# Side-chain substitutions in a minibinder for a TetR family regulator

The surface covered by this binder is mostly helical, with a short strand and several loops along one side, and it mixes hydrophobic patches with acidic side chains. It belongs to a bacterial transcriptional regulator of the TetR family.

Target sequence: MHRSTDTRPLDLPALSAAERLLIWGFRAKARSGSAVPTAADIQQVYDHFRVGDAVLSLESMIEIFACTAHTAIEVHCPTCPRISDSEGGILRAIAAAQQDRVDVAREQFERWLPPIGADWALAPVRGLATIFRIAGLILPDRHAPSVAHDRMMAMKSWFVGSATLH

Starting binder, 83 residues: DDDDDRVVFESFFDEDDLEELKKVIKRLVKFYKKLKKRLKKKGTRRYTAVLEDEVEDYLRSIKKWYKKYFKDDDDDDFDFFDD

Here is the predicted structure of the unmutated complex.
């Protein structure tokens, strides 16, 4: 496995197992009137991965989004291989919460929710992050620039000065 | 195509419309009271303490914001913890 490679975090197959389980669960719970997956199906899958209790946290996030989002939050069907920008933001928020960076998670939610809604959402986000973390399901932090990007920016700075300093 | 079965969350929630805000708060409180009941049911959860903290944090936040916006309101029908 390449480190700091060209992994495509915006496509479902490129996601880690933790990320795929989270997005699948969120997508499945978000659907209204869908016959498959059923509520029992979702619970069984989550129980298998020892995160069955997180289903309550998913339901809470969905209810808050439905009640307060002032900006569209788009969630694909569970089988869609593509990750929407909104879904990427959800992954980013949970990953940040797992690292105790609640401010980052709040900032992401404030892009879609008023301050009151973002504040309400932090409770289920912390619950979901904690349950996944205890089960060993750690989401990678995709918020920071890649190592390749950082090197490019550093090379750009050196180009201007021409000389390497150290 | 991804658009055929996607779900879009978007609300015309306006926090400056205090009656609409009160309705949303009441809806969320009802939702979380149902979640508290599910936590009490036999169905043993590995992370029950985590979920109890989640529900309490959420209800505390709802109560704080309700008091902020309805401080002078004499309407007492908003009772989070009548169990």
């Amino acid at each position: 496995m390449h480190r700091s490679t060209d992994t495509r975090p915006l496509d479902l197959p490129a996601l880690s197992a933790a990320e795929r389980l989270l997005i699948w669960g969120f997508r499945a719970k978000a659907r209204s009137g869908s016959a498959v997956p059923t509520a029992a199906d979702i619970q069984q899958v989550y129980d298998h991965f020892r995160v069955g209790d997180a289903v309550l946290s998913l339901e809470s996030m969905i209810e808050i989004f439905a009640c307060t989002a002032h900006t569209a939050i788009e969630v694909h069907c569970p089988t869609c291989p593509r990750i929407s920008d909104s879904e990427g933001g959800i992954l980013r928020a949970i990953a940040a919460a797992q690292q105790d960076r609640v401010d980052v998670a709040r900032e992401q939610f404030e892009r879609w929710l008023p301050p009151i809604g973002a504040d309400w959402a932090l409770a289920p986000v912390r619950g979901l992050a904690t349950i996944f973390r205890i089960a060993g399901l750690i989401l990678p932090d995709r918020h920071a620039p890649s190592v390749a990007h950082d090197r490019m920016m550093a090379m750009k700075s050196w180009f201007v000065g021409s000389a390497t300093l150290h | 195509d991804d658009d055929d079965d996607r779900v879009v969350f978007e609300s015309f929630f306006d926090e400056d419309d205090l009656e609409e805000l009160k309705k949303v708060i009441k809806r969320l409180v009802k939702f979380y009271k149902k979640l508290k009941k599910r936590l009490k049911k036999k169905g043993t959860r590995r992370y029950t303490a985590v979920l109890e903290d989640e529900v309490e944090d959420y209800l505390r936040s709802i109560k704080k914001w309700y008091k902020k916006y309805f401080k002078d309101d004499d309407d007492d029908d908003f009772d989070f913890f009548d169990d």

All structures and effects described here come from computation, and none from experiment. Each trial alters the current lead, the best design so far, which is initially the starting binder.

Trial 1. Leucine goes in place of the binder's Ile62, which rests against target Trp120 from the second helix. Under this mutation, predicted affinity moves sharply downward. No reliable bound arrangement emerges. The two residues are isomers, so the fit here may depend on where the side chain branches.

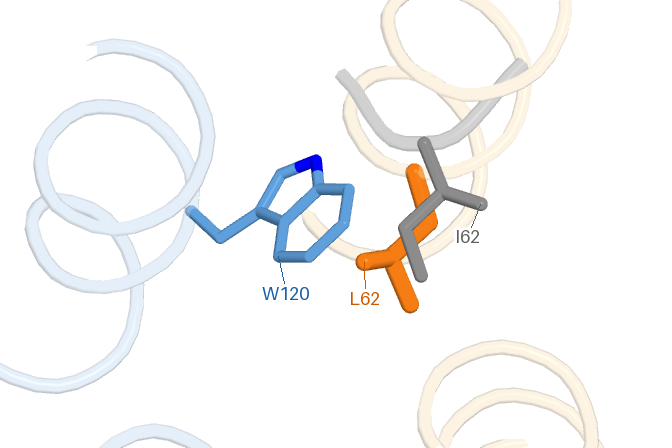
Leucine in place of binder Ile62, overlaid on the lead's pose near Trp120, with the old side chain gray, the new one orange and target residues blue. Here and below, any dashes link polar atoms that lie close in one sampled model; the discussion ignores those that don't recur across predictions.

Trial 2. Arginine goes in place of Phe31, which lies across target Glu59, Ser60 and Glu63 from the binder's first helix. Against the current lead, this is predicted to leave a much poorer binder. The arginine forms a salt bridge with Glu59 and touches target Leu56, but binder Arg27 and Leu28 lose target Cys67. The new charge pair apparently cannot repay the disturbed packing.

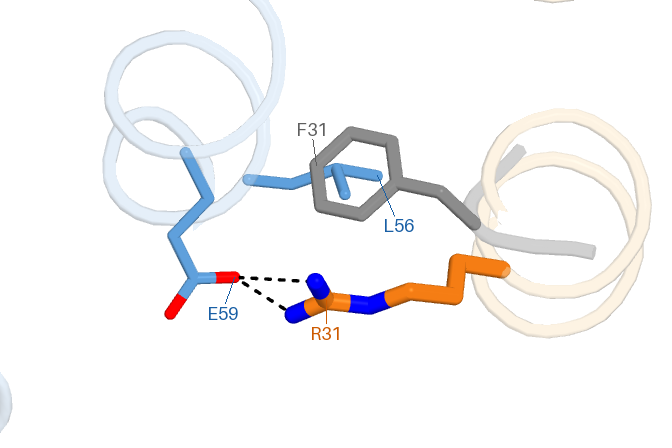
Arginine in place of binder Phe31, with target Leu56 and Glu59.

Trial 3. The binder takes glutamate in place of Asp17, asparagine in place of Leu35 and methionine in place of Glu54. Asp17 has no steady partner and Leu35 only grazes the target, while Glu54 hydrogen-bonds to target Ser57 and lies against Ala123 and Pro124. The combination probably impairs binding severely. Asn35 reaches target Leu56, but Met54 merely brushes Ala123. The lost hydrogen bond is one possible cause among three changes.

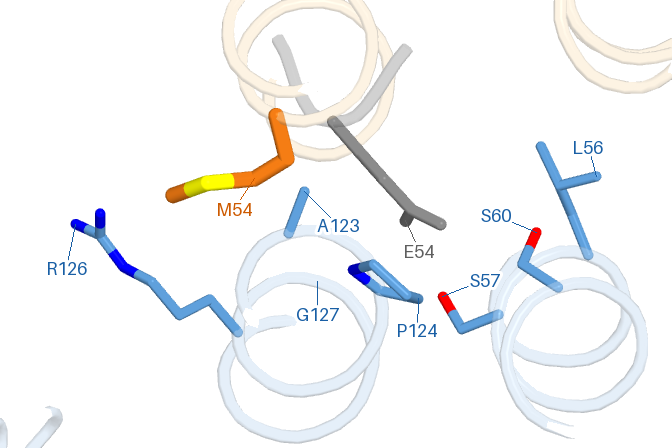
Methionine in place of binder Glu54, near target Ser57, Ala123 and Pro124.

Trial 4. Arginine goes in place of Phe9. This binder strand residue sits among target Ala30, Ile62, Phe65, Ala66, Ile73 and Val75, and its backbone hydrogen-bonds to Ile73. In the model, the mutation renders the binder far less potent at binding. The complex has no dependable structure, plausibly because burying a charge in a hydrophobic pocket is costly.

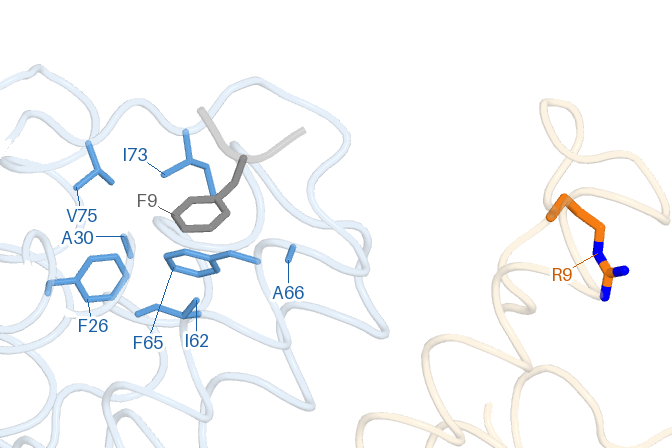
Arginine in place of binder Phe9, overlaid on the lead's pose near target Phe65, Ile73 and Val75.

Trial 5. Tyrosine goes in place of Leu28, which meets target Glu63, Cys67 and Trp120 from the binder's first helix. Predicted affinity moves steeply downward. The binder finds no well-defined position, suggesting that the larger ring overfills this space.

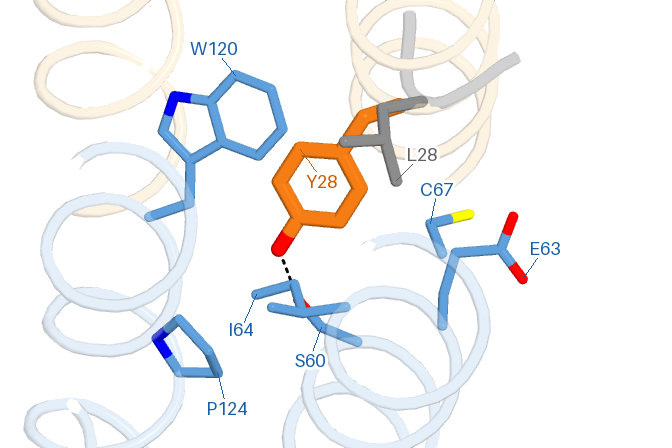
Tyrosine in place of binder Leu28, near target Glu63, Cys67 and Trp120.

Trial 6. The binder takes leucine in place of the pocket residue Phe9, glutamate in place of the contact-free Asp17 and methionine in place of Glu54, the partner of target Ser57. These are predicted to leave a far poorer binder. No trustworthy complex forms. Leucine may underfill the pocket, but the other two mutations also occur in trial 3 and could be responsible.

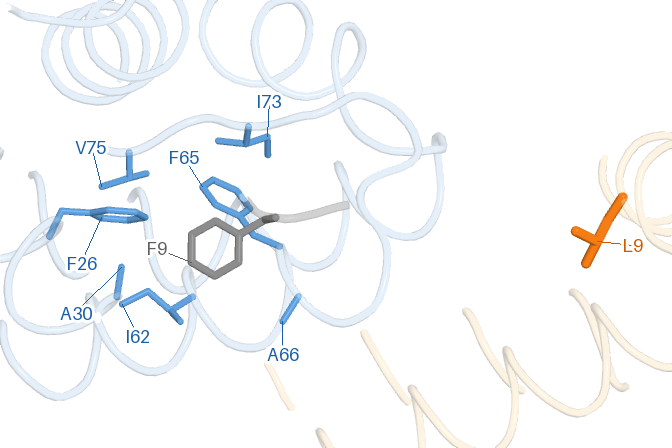
Leucine in place of binder Phe9, overlaid on the lead's pose near target Ile62, Phe65 and Ile73.

Trial 7. The binder takes leucine in place of Arg6, aspartate in place of Val7 and isoleucine in place of Val50. On the target, Arg6 pairs with Glu74 and touches His76, Val7 touches Ala30 and Arg31 and hydrogen-bonds to the Val75 backbone, and Val50 meets Thr130 and Ile131. The set probably impairs binding. Ile50 keeps both partners, but the salt bridge disappears and Asp7 retains only Arg31. Weakened strand pairing is a likely explanation.

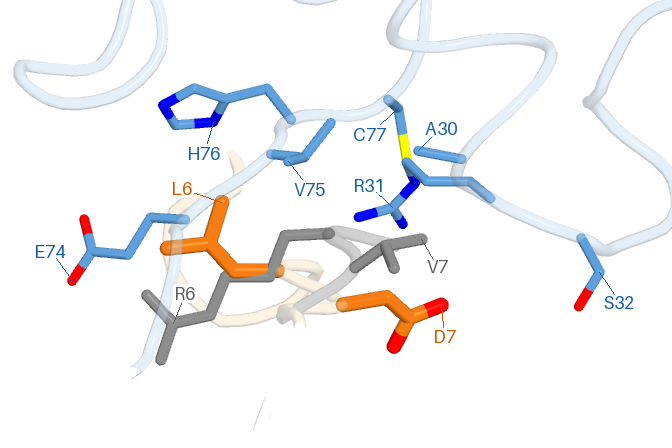
Aspartate in place of binder Val7 and leucine in place of Arg6, near target Arg31, Glu74 and Val75.

Trial 8. The binder takes glutamate in place of Asp5, aspartate in place of Glu10 and lysine in place of Glu54. Asp5 skims target Arg31 and Cys77, Glu10 touches Ala72, and Glu54 bonds to Ser57. Together they render the binder much less potent in the prediction. Its placement becomes uncertain. The charge reversal is the most drastic change, although its effect is not isolated.

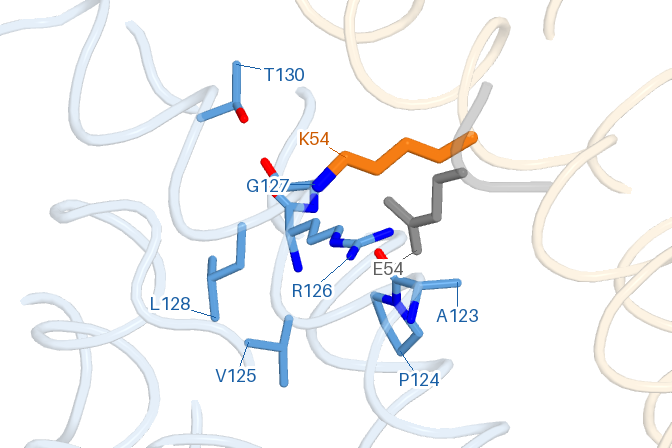
Lysine in place of binder Glu54, overlaid on the lead's pose near target Ala123, Pro124 and Arg126.

Trial 9. Arginine goes in place of Val7, the binder strand residue beside target Ala30, Arg31 and Val75. Computed affinity moves far downward. No convincing complex results. Valine favors strands, and this position seems to prefer it to a charge of either sign; arginine may also repel Arg31.

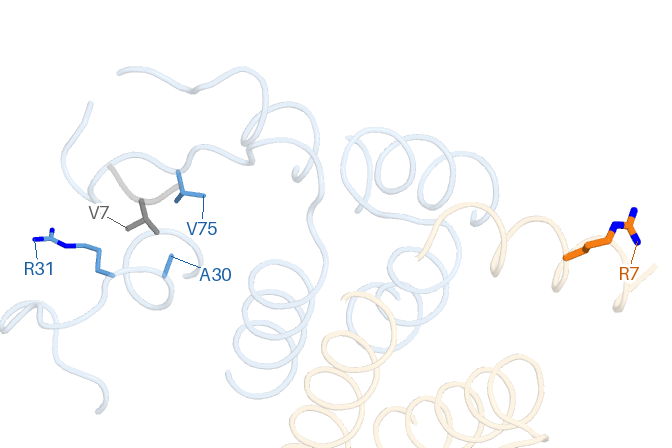
Arginine in place of binder Val7, overlaid on the lead's pose near target Ala30, Arg31 and Val75.

Trial 10. Glutamate goes in place of Ser11, a binder loop residue that touches target Thr68 and hydrogen-bonds to the backbone at Cys67 and Ala69. This is predicted to leave a much poorer binder. The model cannot place it securely. Glutamate is probably too long here, and it cannot donate a hydrogen bond as serine does.

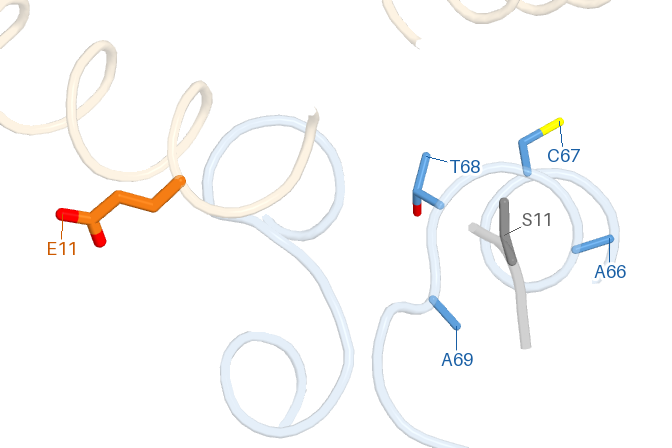
Glutamate in place of binder Ser11, overlaid on the lead's pose near target Cys67, Thr68 and Ala69.

Trial 11. The binder takes tyrosine in place of the pocket residue Phe9, isoleucine in place of Tyr47 and tyrosine in place of Leu51. Tyr47 hydrogen-bonds through its backbone to target Asp53 and touches Ile131 and Ile134; Leu51 meets Asp53, Leu56 and Ile131. The combination probably impairs binding greatly. Tyr9 keeps the pocket contacts, but Ile47 loses Asp53 and Tyr51 shifts to target Ala123 and Pro124. Either that rearrangement or a buried hydroxyl could be the cause.

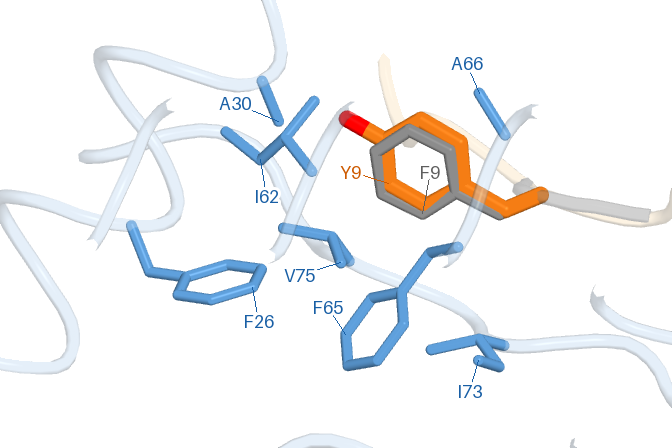
Tyrosine in place of binder Phe9, among target Ile62, Phe65, Ile73 and Val75.

Trial 12. Tyrosine goes in place of Ser61, which hydrogen-bonds to target Asp119 from the binder's second helix. The mutation renders the modelled binder far less potent. The ring lies against target Trp120 and the hydrogen bond is gone, suggesting that the small polar group is worth more than added bulk.

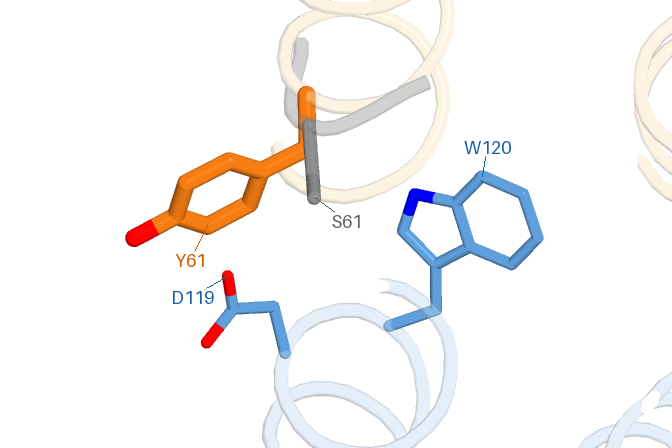
Tyrosine in place of binder Ser61, with target Asp119 and Trp120.

Trial 13. The binder takes glutamine in place of Glu20, asparagine in place of Leu35 and asparagine in place of Tyr47. Glu20 has no steady partner, Leu35 grazes target Leu56, Glu59 and Ser60, and Tyr47 meets Asp53, Ile131 and Ile134. Under these mutations, predicted affinity moves upward, and the variant becomes the current lead. Gln20 makes no lasting contact, Asn35 settles against Leu56, and Asn47 gives up Ile134 but keeps Ile131 and the backbone bond to Asp53. Small polar residues may suit this acidic region, though no single mutation can take the credit.

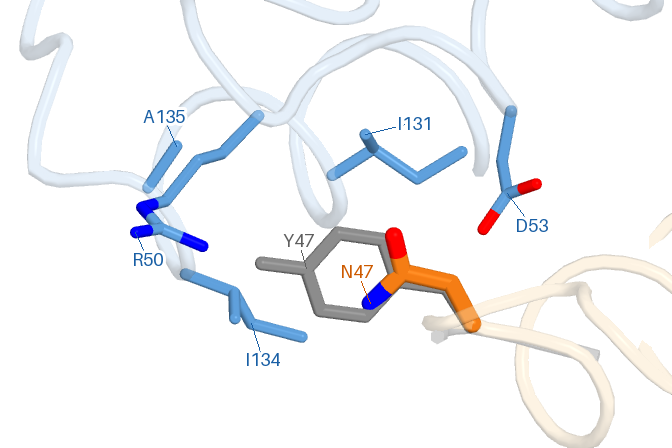
Asparagine in place of binder Tyr47, near target Asp53, Ile131 and Ile134.

Trial 14. Glutamate alone goes in place of Asp17, a binder loop residue without a steady target contact. Against the new lead, this is predicted to leave a far poorer binder. Glu17 also has no partner, yet binder Glu10 loses target Ala72 and Ser11 loses a hydrogen bond to Ala69. The effect appears indirect, perhaps through loop shape, and may contribute to trials 3 and 6.

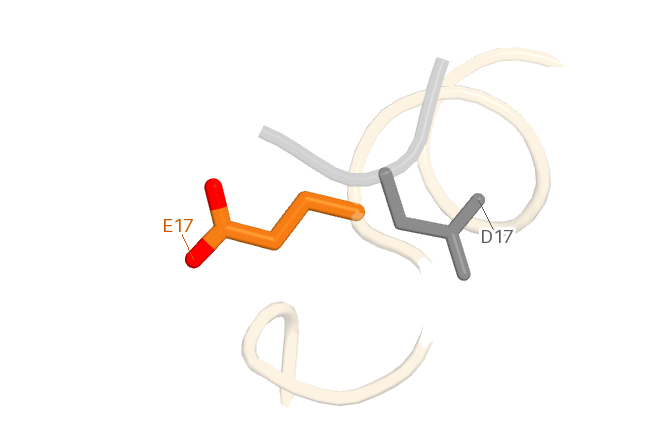
Glutamate in place of binder Asp17, with no target residue close enough to draw.

Trial 15. The binder takes leucine in place of Ile25, tyrosine in place of Leu51 and arginine in place of Tyr58. On the target, these touch Trp120, Asp53 with Ile131, and Ile64, respectively. The set probably impairs binding badly. Leu25 keeps Trp120, but Tyr51 loses Ile131, Arg58 moves to Ala123, and binder Arg46 and Asn47 lose their backbone bonds to Asp53. As in trial 11, tyrosine may be too bulky for position 51.

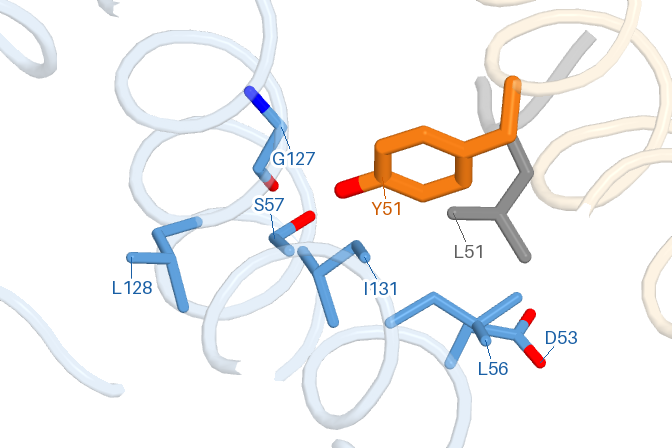
Tyrosine in place of binder Leu51, near target Asp53, Leu56 and Ile131.

Trial 16. Isoleucine goes in place of the binder's Phe31, which spans target Glu59, Ser60 and Glu63. The mutation is predicted to render the binder more potent, and this variant becomes the current lead. Ile31 touches only Glu63, against which binder Arg27 now also rests, while several contacts elsewhere lapse. The contacts do not fully explain the gain, but a compact hydrophobic residue may fit better than either phenylalanine or arginine.

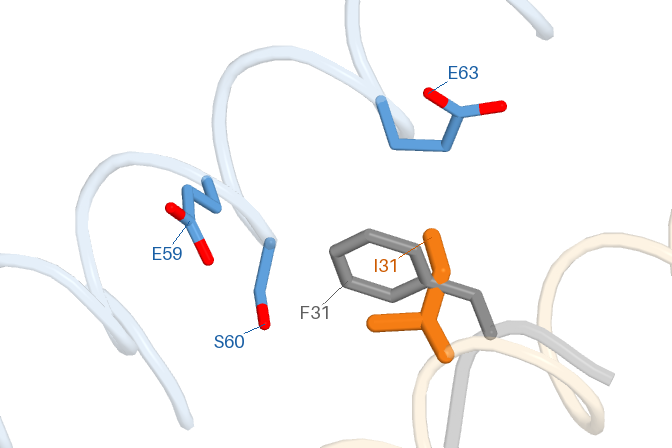
Isoleucine in place of binder Phe31, with target Glu59, Ser60 and Glu63.

Trial 17. Glutamate again goes in place of the binder's contact-free Asp17, now alongside Ile31. Predicted affinity moves downward. Glu17 still has no steady partner, while binder Phe13 loses target Thr68 and Ile116. An indirect effect on the preceding loop is again plausible.

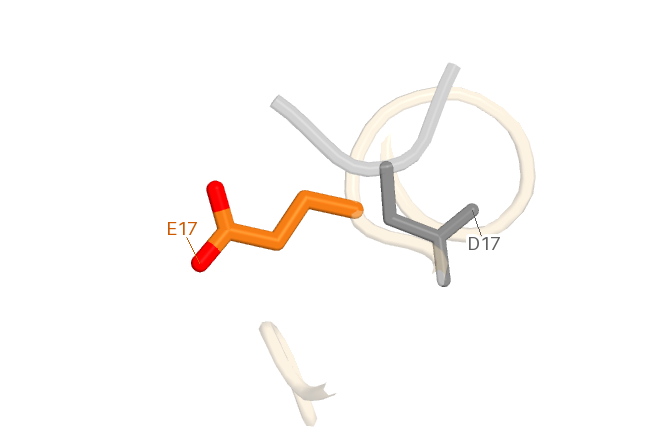
Glutamate in place of binder Asp17, with no target residue in view.

Trial 18. The binder takes asparagine in place of Asp3, isoleucine in place of Arg38 and isoleucine in place of Glu54. Asp3 has no steady partner, Arg38 forms a salt bridge with target Glu59, and Glu54 hydrogen-bonds to Ser57. These are predicted to leave a much poorer binder. Ile38 touches target Leu56 and Ile54 touches Ala123 and Arg126, but both polar links vanish, as does the salt bridge from binder Arg45 to target Asp53. The hydrophobic contacts seem an inadequate exchange.

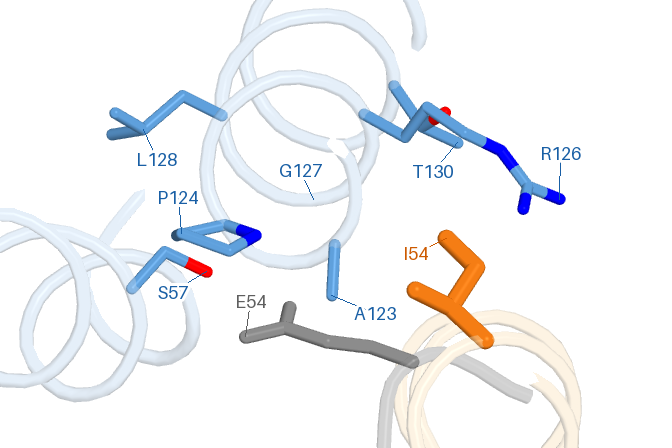
Isoleucine in place of binder Glu54, near target Ser57, Ala123 and Arg126.

The best design is that of trial 16, which carries Gln20, Ile31, Asn35 and Asn47. It is predicted to bind far better than the starting binder, with a confidently modelled interface.

Final binder: DDDDDRVVFESFFDEDDLEQLKKVIKRLVKIYKKNKKRLKKKGTRRNTAVLEDEVEDYLRSIKKWYKKYFKDDDDDDFDFFDD

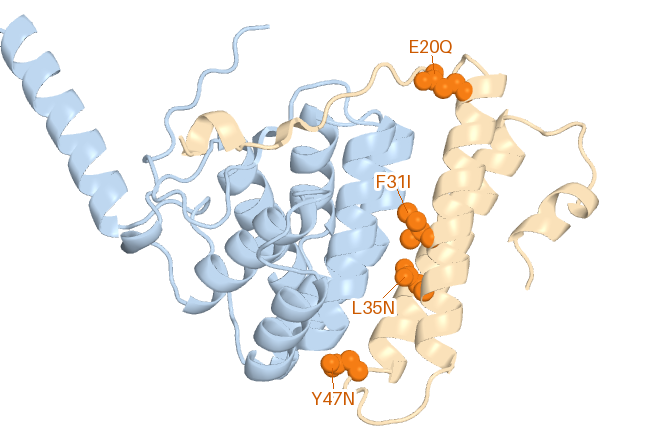
The final complex, with the target pale blue, the binder pale orange and the side chains that differ from the start as orange spheres.

The predictions favor a binder that pairs its strand with target Ile73 and Val75, using valine at position 7 and phenylalanine in the hydrophobic pocket at 9, followed by serine at 11. Around target Trp120, they favor binder Leu28 and Ile62, with a small hydrogen-bond donor at 61 for target Asp119. Position 31 does best with compact, hydrophobic isoleucine.

On evidence from combined mutations only, they also favor binder Asn35, which hydrogen-bonds to target Ser60 in the final model, and Asn47, which bonds to Asp53. The same kind of evidence supports keeping binder Arg38 for target Glu59, Leu51 for Ile131 and Glu54 for Ser57.

The changes to avoid, by these predictions, are charges at binder positions 7, 9, 11 and 31, and tyrosine at 28, 61 and probably 51. Even conservative mutations, such as leucine in place of Ile62 or glutamate in place of the outlying Asp17, are expected to weaken binding.